The target is shikimate kinase from Reinekea.

Target sequence: MKLKQHIVLIGPMGAGKSTIGRFLSEQMSCQFTDIDKVIEQQAGASIPWIFEIEGEQKFRERETTALRHVIADQPSVIATGGGCVMSAENQHILNSQAVTIYLVTSIEQQLERTAKDKNRPLLQTDDPKKVLEELANKRNPVYESLADISVTTNSKPPKVVAQEILTRLQSRYDENPSR

Starting minibinder sequence: DDDEDYEMPQDLALFLYEQLMERRRRAAASGSSSLSSAERAEDASLERSYLRVAARWREMEEERRAR

Structure prediction before any mutation:
Amino acid sequence: MKLKQHIVLIGPMGAGKSTIGRFLSEQMSCQFTDIDKVIEQQAGASIPWIFEIEGEQKFRERETTALRHVIADQPSVIATGGGCVMSAENQHILNSQAVTIYLVTSIEQQLERTAKDKNRPLLQTDDPKKVLEELANKRNPVYESLADISVTTNSKPPKVVAQEILTRLQSRYDENPSR
Amino acid sequence: DDDEDYEMPQDLALFLYEQLMERRRRAAASGSSSLSSAERAEDASLERSYLRVAARWREMEEERRAR
């Protein structure tokens, strides 16, 4: 299937946005772009360094600049950081210039992924479940409002999720060929 | 996938930082000298959580670069 619009993956941490995005781009024979990598390339610095030295506001400005840059290029599969959707400007860009895929991922699945390495757990907070619930409460309404397609990732291999997305995109194209 | 492993601490650190800064901006706007002991304890707990996750985030970034 030839892309006519960018395909943007949105969703919480642990959803598999980069892994699923790479498989999807391979299946569609198009470029895969990770917005966080573009931010680092354009800044000449890692995101932790940008955040520490330039602060949150500058990081979010760089995020929007990177999104605009990628959207202005050839249609591709794009992975976004979990908080990228919270900017009103980014929401407008996605609504007007992309097909958004919401990767629906349960808190339990996110917790399981954080526990993979018992010696060095990924989430080191007092109450990881509560933090993930708070994050979901703030962000899920935005993901839901932006989503053109929602796909549940629950215990599915990334390749299976990517295939489901491809099938859903084909069905969408067949119903609305001008899109 | 190694990129998936790095995404989780990064997004969590960014979220916790945003919550911490939002709390501090609201406090500054309302005259922060009136904060209760409970509010100060909550702020300190959030800050500790952020610092732990941020340290893990930086550690994983260093590991990713070393490959």

All structures and binding outcomes here are computed predictions, and none has been tested by experiment.

What happens when the binder's Leu12 changes to Phe and Arg64 to Met? Leu12, in the first helix, rests against the target's Met13 and Leu123, while Arg64, in the second, forms a salt bridge with the target's Glu40. Predicted affinity decreases sharply, and the starting design remains the parent. The variant cannot be placed reliably on the target, so its contacts are unknown and neither change can be singled out.

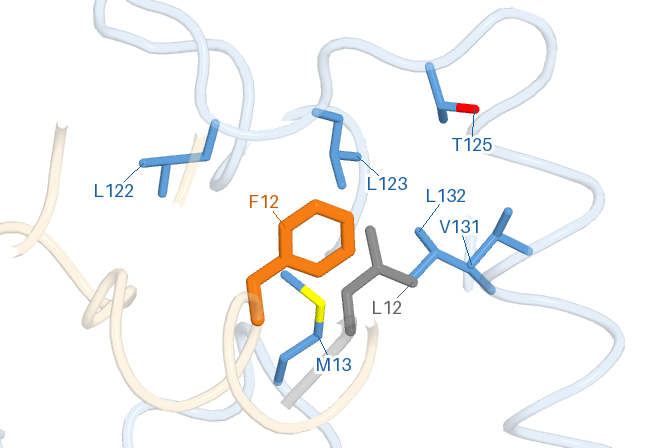
Leu12 to Phe near the target's Met13, Leu122 and Leu123, with the old side chain gray, the new one orange and target residues blue. Each close-up shows one of several predicted models, with close polar atoms joined by dashes; some don't hold up in repeat predictions, and the text doesn't count them.

What does Leu12 to Phe do alone, at that same contact with the target's Met13 and Leu123? The predicted loss is again large, and the change is dropped. No dependable binding position emerges. This change suffices to cause the loss, perhaps because a rigid ring cannot fit where the smaller leucine does.

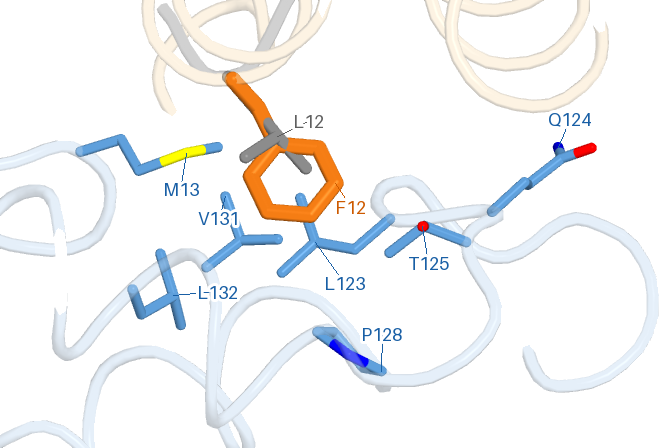
Leu12 to Phe near the target's Met13, Leu123 and Val131.

How does the first helix respond to changing Glu18 to Gly? The glutamate pairs with the target's Arg60 but also lies against the like-charged Glu56. The change is predicted to diminish binding and is not kept. Glycine loses the salt bridge and only grazes Glu56. Its flexibility may also unsettle the helix, which could matter more than the lost charge.

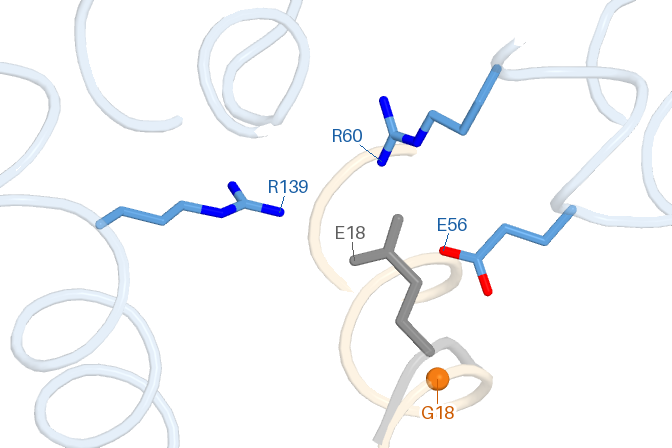
Glu18 to Gly beside the target's Glu56 and Arg60.

What follows from changing Glu59 to Trp in the second helix, where the glutamate forms a salt bridge with the target's Arg120? Predicted affinity decreases greatly, so the parent stays. Tryptophan lies against Arg120, but contact with a bulky neutral ring is apparently a poor substitute for charge pairing here.

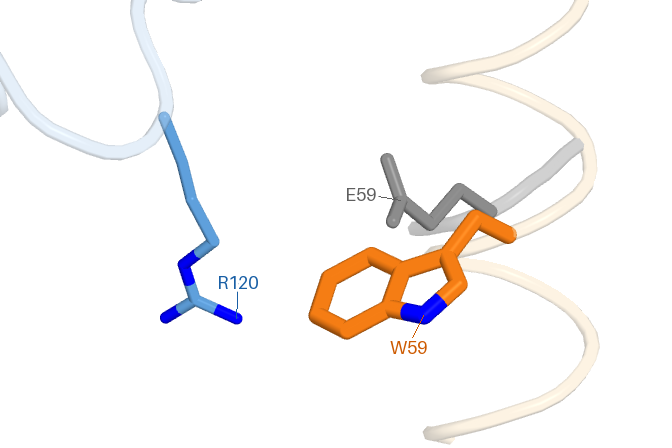
Glu59 to Trp beside the target's Arg120.

What if both Glu4 and Asp5 change to Tyr? Glu4 hydrogen-bonds to the target's backbone from Gly16 through Thr19, whereas Asp5 only brushes the target's Leu122. The result is a large predicted loss, and both changes are discarded. The variant's position on the target is uncertain. Losing a carboxylate suited to backbone NH groups is a plausible cause, though the pair does not isolate it.

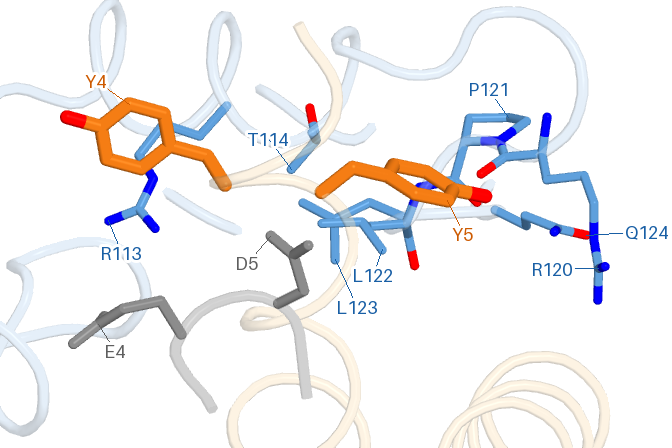
Glu4 to Tyr and Asp5 to Tyr, overlaid on the parent's pose near the target's Arg113, Thr114 and Leu122.

What is the effect of Asp11 to Tyr? This first-helix aspartate touches the target's Met13 and Gly82 and forms a salt bridge with its Arg139. The change is predicted to diminish binding severely and is rejected. No trustworthy complex is available to inspect, but tyrosine removes the charge and probably crowds a tight site.

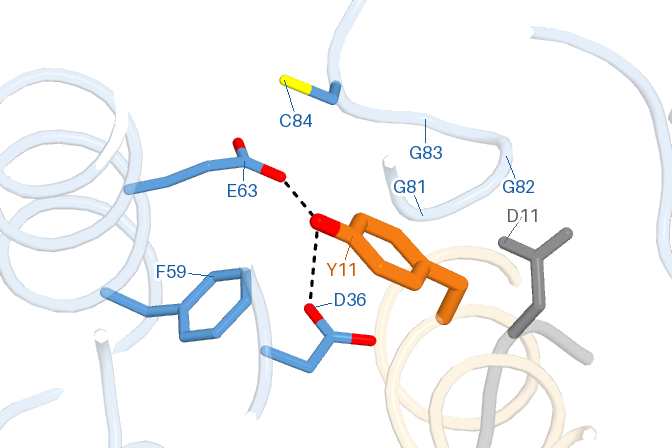
Asp11 to Tyr near the target's Asp36, Phe59 and Gly81 to Gly83.

What does shortening Glu61 to Asp do? Late in the second helix, Glu61 contacts the target's Ser46 and Pro48, close to the like-charged Glu40. Predicted affinity increases, and this variant becomes the parent. Aspartate keeps the Pro48 contact and adds a hydrogen bond to Ser46. Glu40 is still nearby, so the gain probably reflects a better-placed carboxylate more than relief from repulsion.

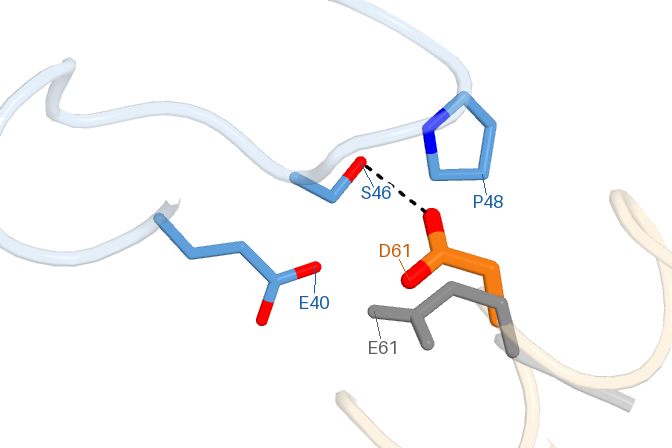
Glu61 to Asp among the target's Glu40, Ser46 and Pro48.

How do Asp5 to Tyr and Tyr17 to Phe fare together? In this parent, Asp5 pairs with the target's Arg113 and touches its Leu122, while Tyr17 lies against the target's Phe51 and Glu56. There is a predicted loss, and neither change is kept. Phe17 retains those neighbors, and Tyr5 leans on the target's Arg113 and Lys116 without a salt bridge. The binder's Asp1 and Asp3 also lose polar contacts, although others form elsewhere. Disturbing this acidic end may be responsible, but the missing hydroxyl at position 17 could contribute.

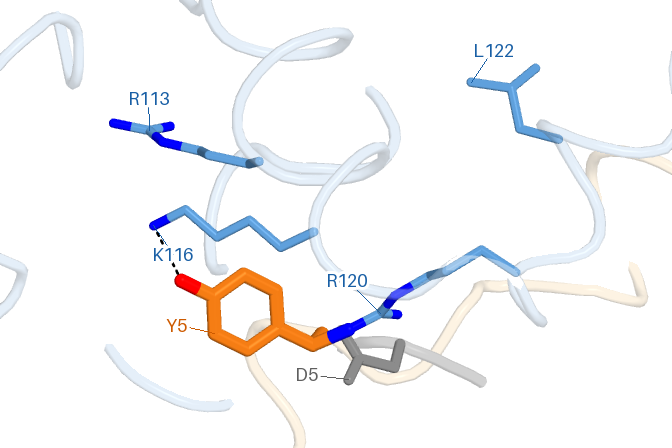
Asp5 to Tyr near the target's Arg113, Lys116 and Leu122.

What comes of Ser45 to Arg, given that this second-helix serine hydrogen-bonds to the target's Asp126? Predicted affinity is essentially unchanged, and the parent is retained. Despite its complementary charge, arginine makes no lasting contact with the target. The serine's hydrogen bond therefore seems dispensable.

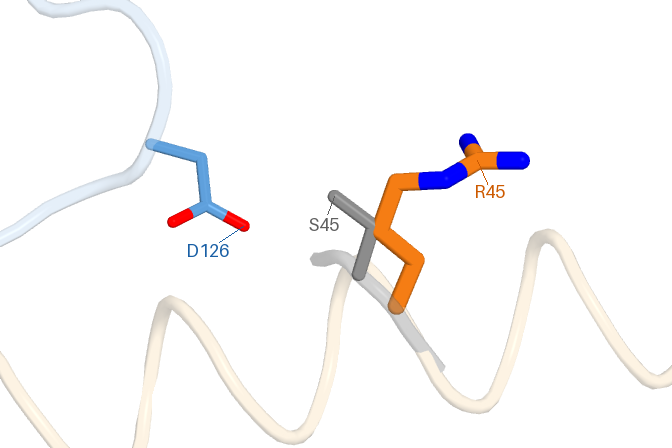
Ser45 to Arg near the target's Asp126.

What happens with Met8 to Val plus Arg56 to Gln? Met8 touches the target's Met13, Gly14, Arg113, Thr114 and Leu122, and Arg56 lies against the target's like-charged Arg120. The pair is predicted to boost binding, and the variant becomes the parent. Val8 gives up Gly14 and Arg113 but adds the target's Leu123. Gln56 hydrogen-bonds to the backbone of the target's Pro121 and touches its Gln124. The binder's Asp5 loses its salt bridge with Arg113. A snugger hydrophobic fit and less repulsion are both plausible explanations, and the credit cannot be divided.

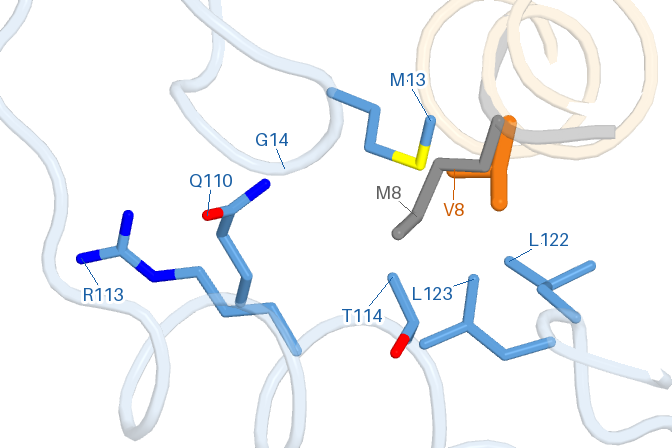
Met8 to Val near the target's Met13, Thr114, Leu122 and Leu123.

What about Leu14 to Phe with Gln19 to Arg, both in the first helix? Leu14 sits against the target's Phe51 and Phe59, and Gln19 against its Lys138. Predicted affinity decreases steeply, leaving the parent in place. Phe14 also reaches the target's Ile47 and Glu56, and Arg19 pairs with its Glu134. However, the binder's Leu12 loses contact with the target's Thr125, and the binder's Phe15 with Lys138. The added bulk may shift the helix, though either change could be responsible.

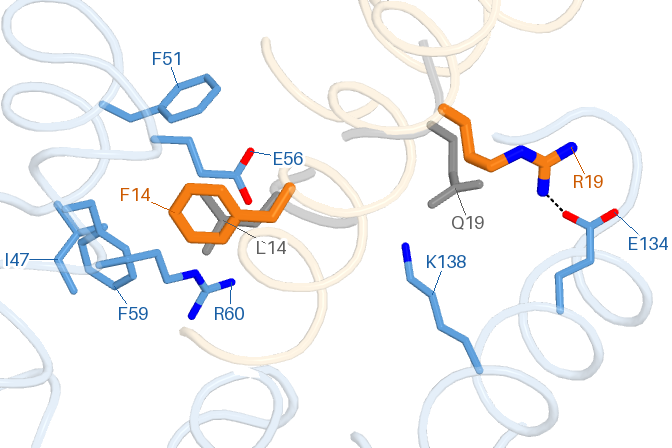
Leu14 to Phe and Gln19 to Arg, with the target's Phe51, Phe59, Glu134 and Lys138.

What does Arg40 to Ser do at a second-helix position with no persistent target contact? Predicted binding stays about level, and the change is not carried forward. Serine makes no steady contact either, as expected for a position outside the interface.

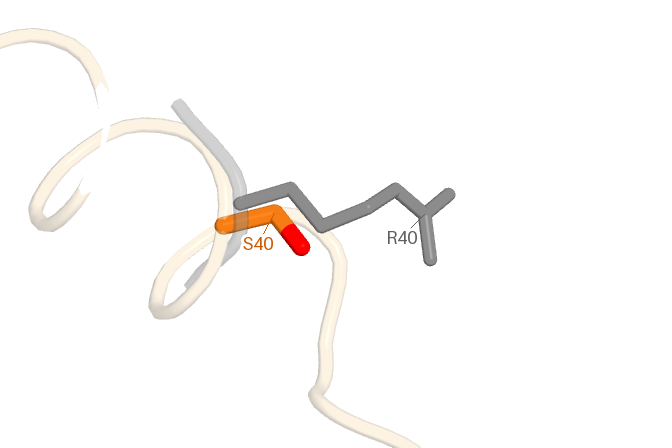
Arg40 to Ser, with no target residue close enough to be drawn.

What if Leu14, against the target's Phe51 and Phe59, changes to His? This brings a predicted loss, so leucine stays. Histidine touches the same rings, but the binder's Phe15 again loses the target's Lys138. A polar ring probably suits this greasy patch less well, and since Phe15 also lost that contact in the Phe14 variant, shape may matter too.

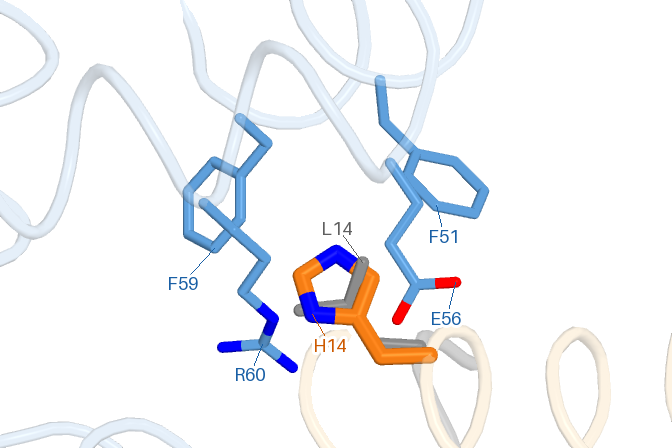
Leu14 to His near the target's Phe51 and Phe59.

What results from Asp3 to Ser together with Glu18 to Asp? Asp3 forms salt bridges with the target's Arg22 and Lys37, near its like-charged Asp34, and Glu18 pairs with the target's Arg60. Predicted affinity hardly moves, and the parent stands. Ser3 makes only glancing contacts, Asp18 loses Arg60, and the binder's Glu4 gains a hydrogen bond to the target's Thr19. The lost salt bridges seem inessential or compensated, which suggests that glycine's earlier cost at position 18 involved more than the Arg60 pairing.

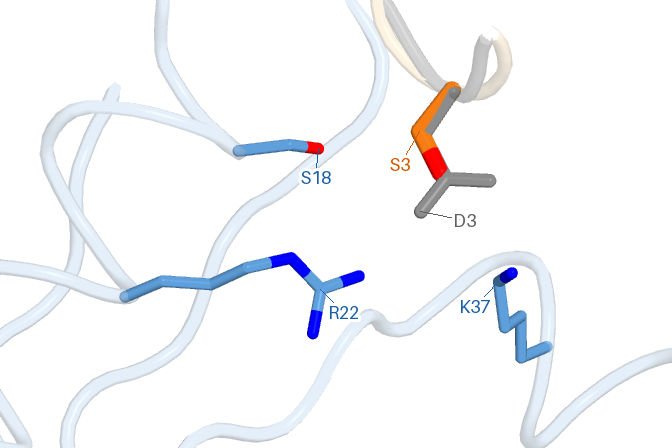
Asp3 to Ser near the target's Ser18, Arg22 and Lys37.

How does Asp61 to Tyr compare? The aspartate hydrogen-bonds to the target's Ser46 and touches its Pro48, near its Glu40. A large predicted loss follows, and aspartate is kept. Tyrosine touches Ser46 and Pro48 without the hydrogen bond, and farther along the helix the binder's Ser45 and Arg48 lose the target's Asp126. The ring may displace the helix, outweighing any benefit of removing a charge near Glu40.

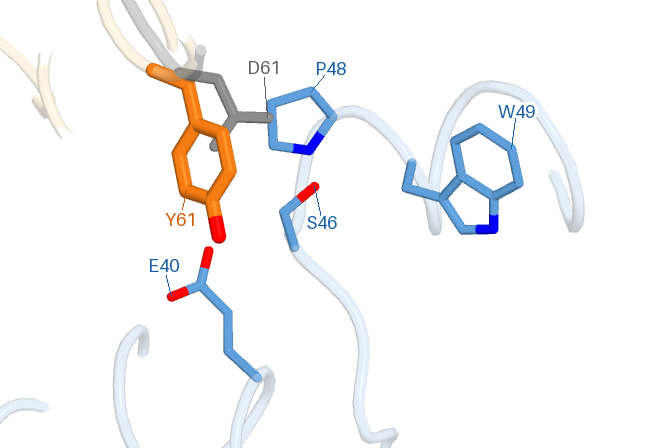
Asp61 to Tyr near the target's Glu40, Ser46, Pro48 and Trp49.

What does Glu4 to Tyr do alone? In this parent, the glutamate hydrogen-bonds to the backbone of the target's Lys17, Ser18 and Thr19. Predicted affinity decreases, and the change is set aside. Tyrosine instead bonds to the backbone of the target's Arg113 and Thr114. The site it leaves resembles a phosphate-binding loop, whose NH groups probably favor an anion.

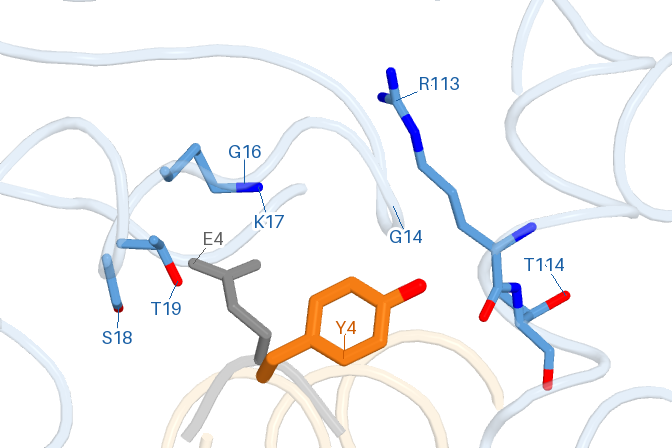
Glu4 to Tyr near the target's Gly16 to Thr19, Arg113 and Thr114.

The best design overall carries Met8 to Val, Arg56 to Gln and Glu61 to Asp. It shows a large predicted gain over the start, and its interface is modelled with confidence.

Final sequence: DDDEDYEVPQDLALFLYEQLMERRRRAAASGSSSLSSAERAEDASLERSYLRVAAQWREMDEERRAR

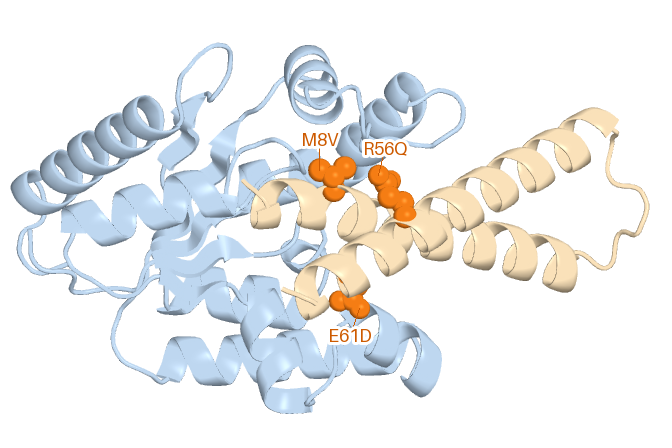
The final complex, with the target pale blue, the binder pale orange and the side chains that differ from the start as orange spheres.

On the binder's first helix, the predictions favor acidic side chains at position 4, for the target's Lys17 to Thr19 backbone, and at position 11, for its Arg139. They favor leucine at 12, against the target's Met13 and Leu123, and at 14, against its Phe51 and Phe59. The binder's Phe15 and Trp57 also make hydrophobic contacts, but neither was varied.

On the second helix, the predictions favor glutamate over tryptophan at 59 and a short aspartate at 61, which bonds to the target's Ser46. Neutral Gln56, which replaces an arginine beside the target's Arg120, is favored together with compact Val8. Binder positions 40 and 45 tolerate the substitutions tried, as do 3 and 18 when changed together to serine and aspartate. The predictions disfavor glycine at 18 and, most consistently, aromatic rings in place of the acidic or aliphatic interface residues at 4, 11, 12, 14, 59 and 61.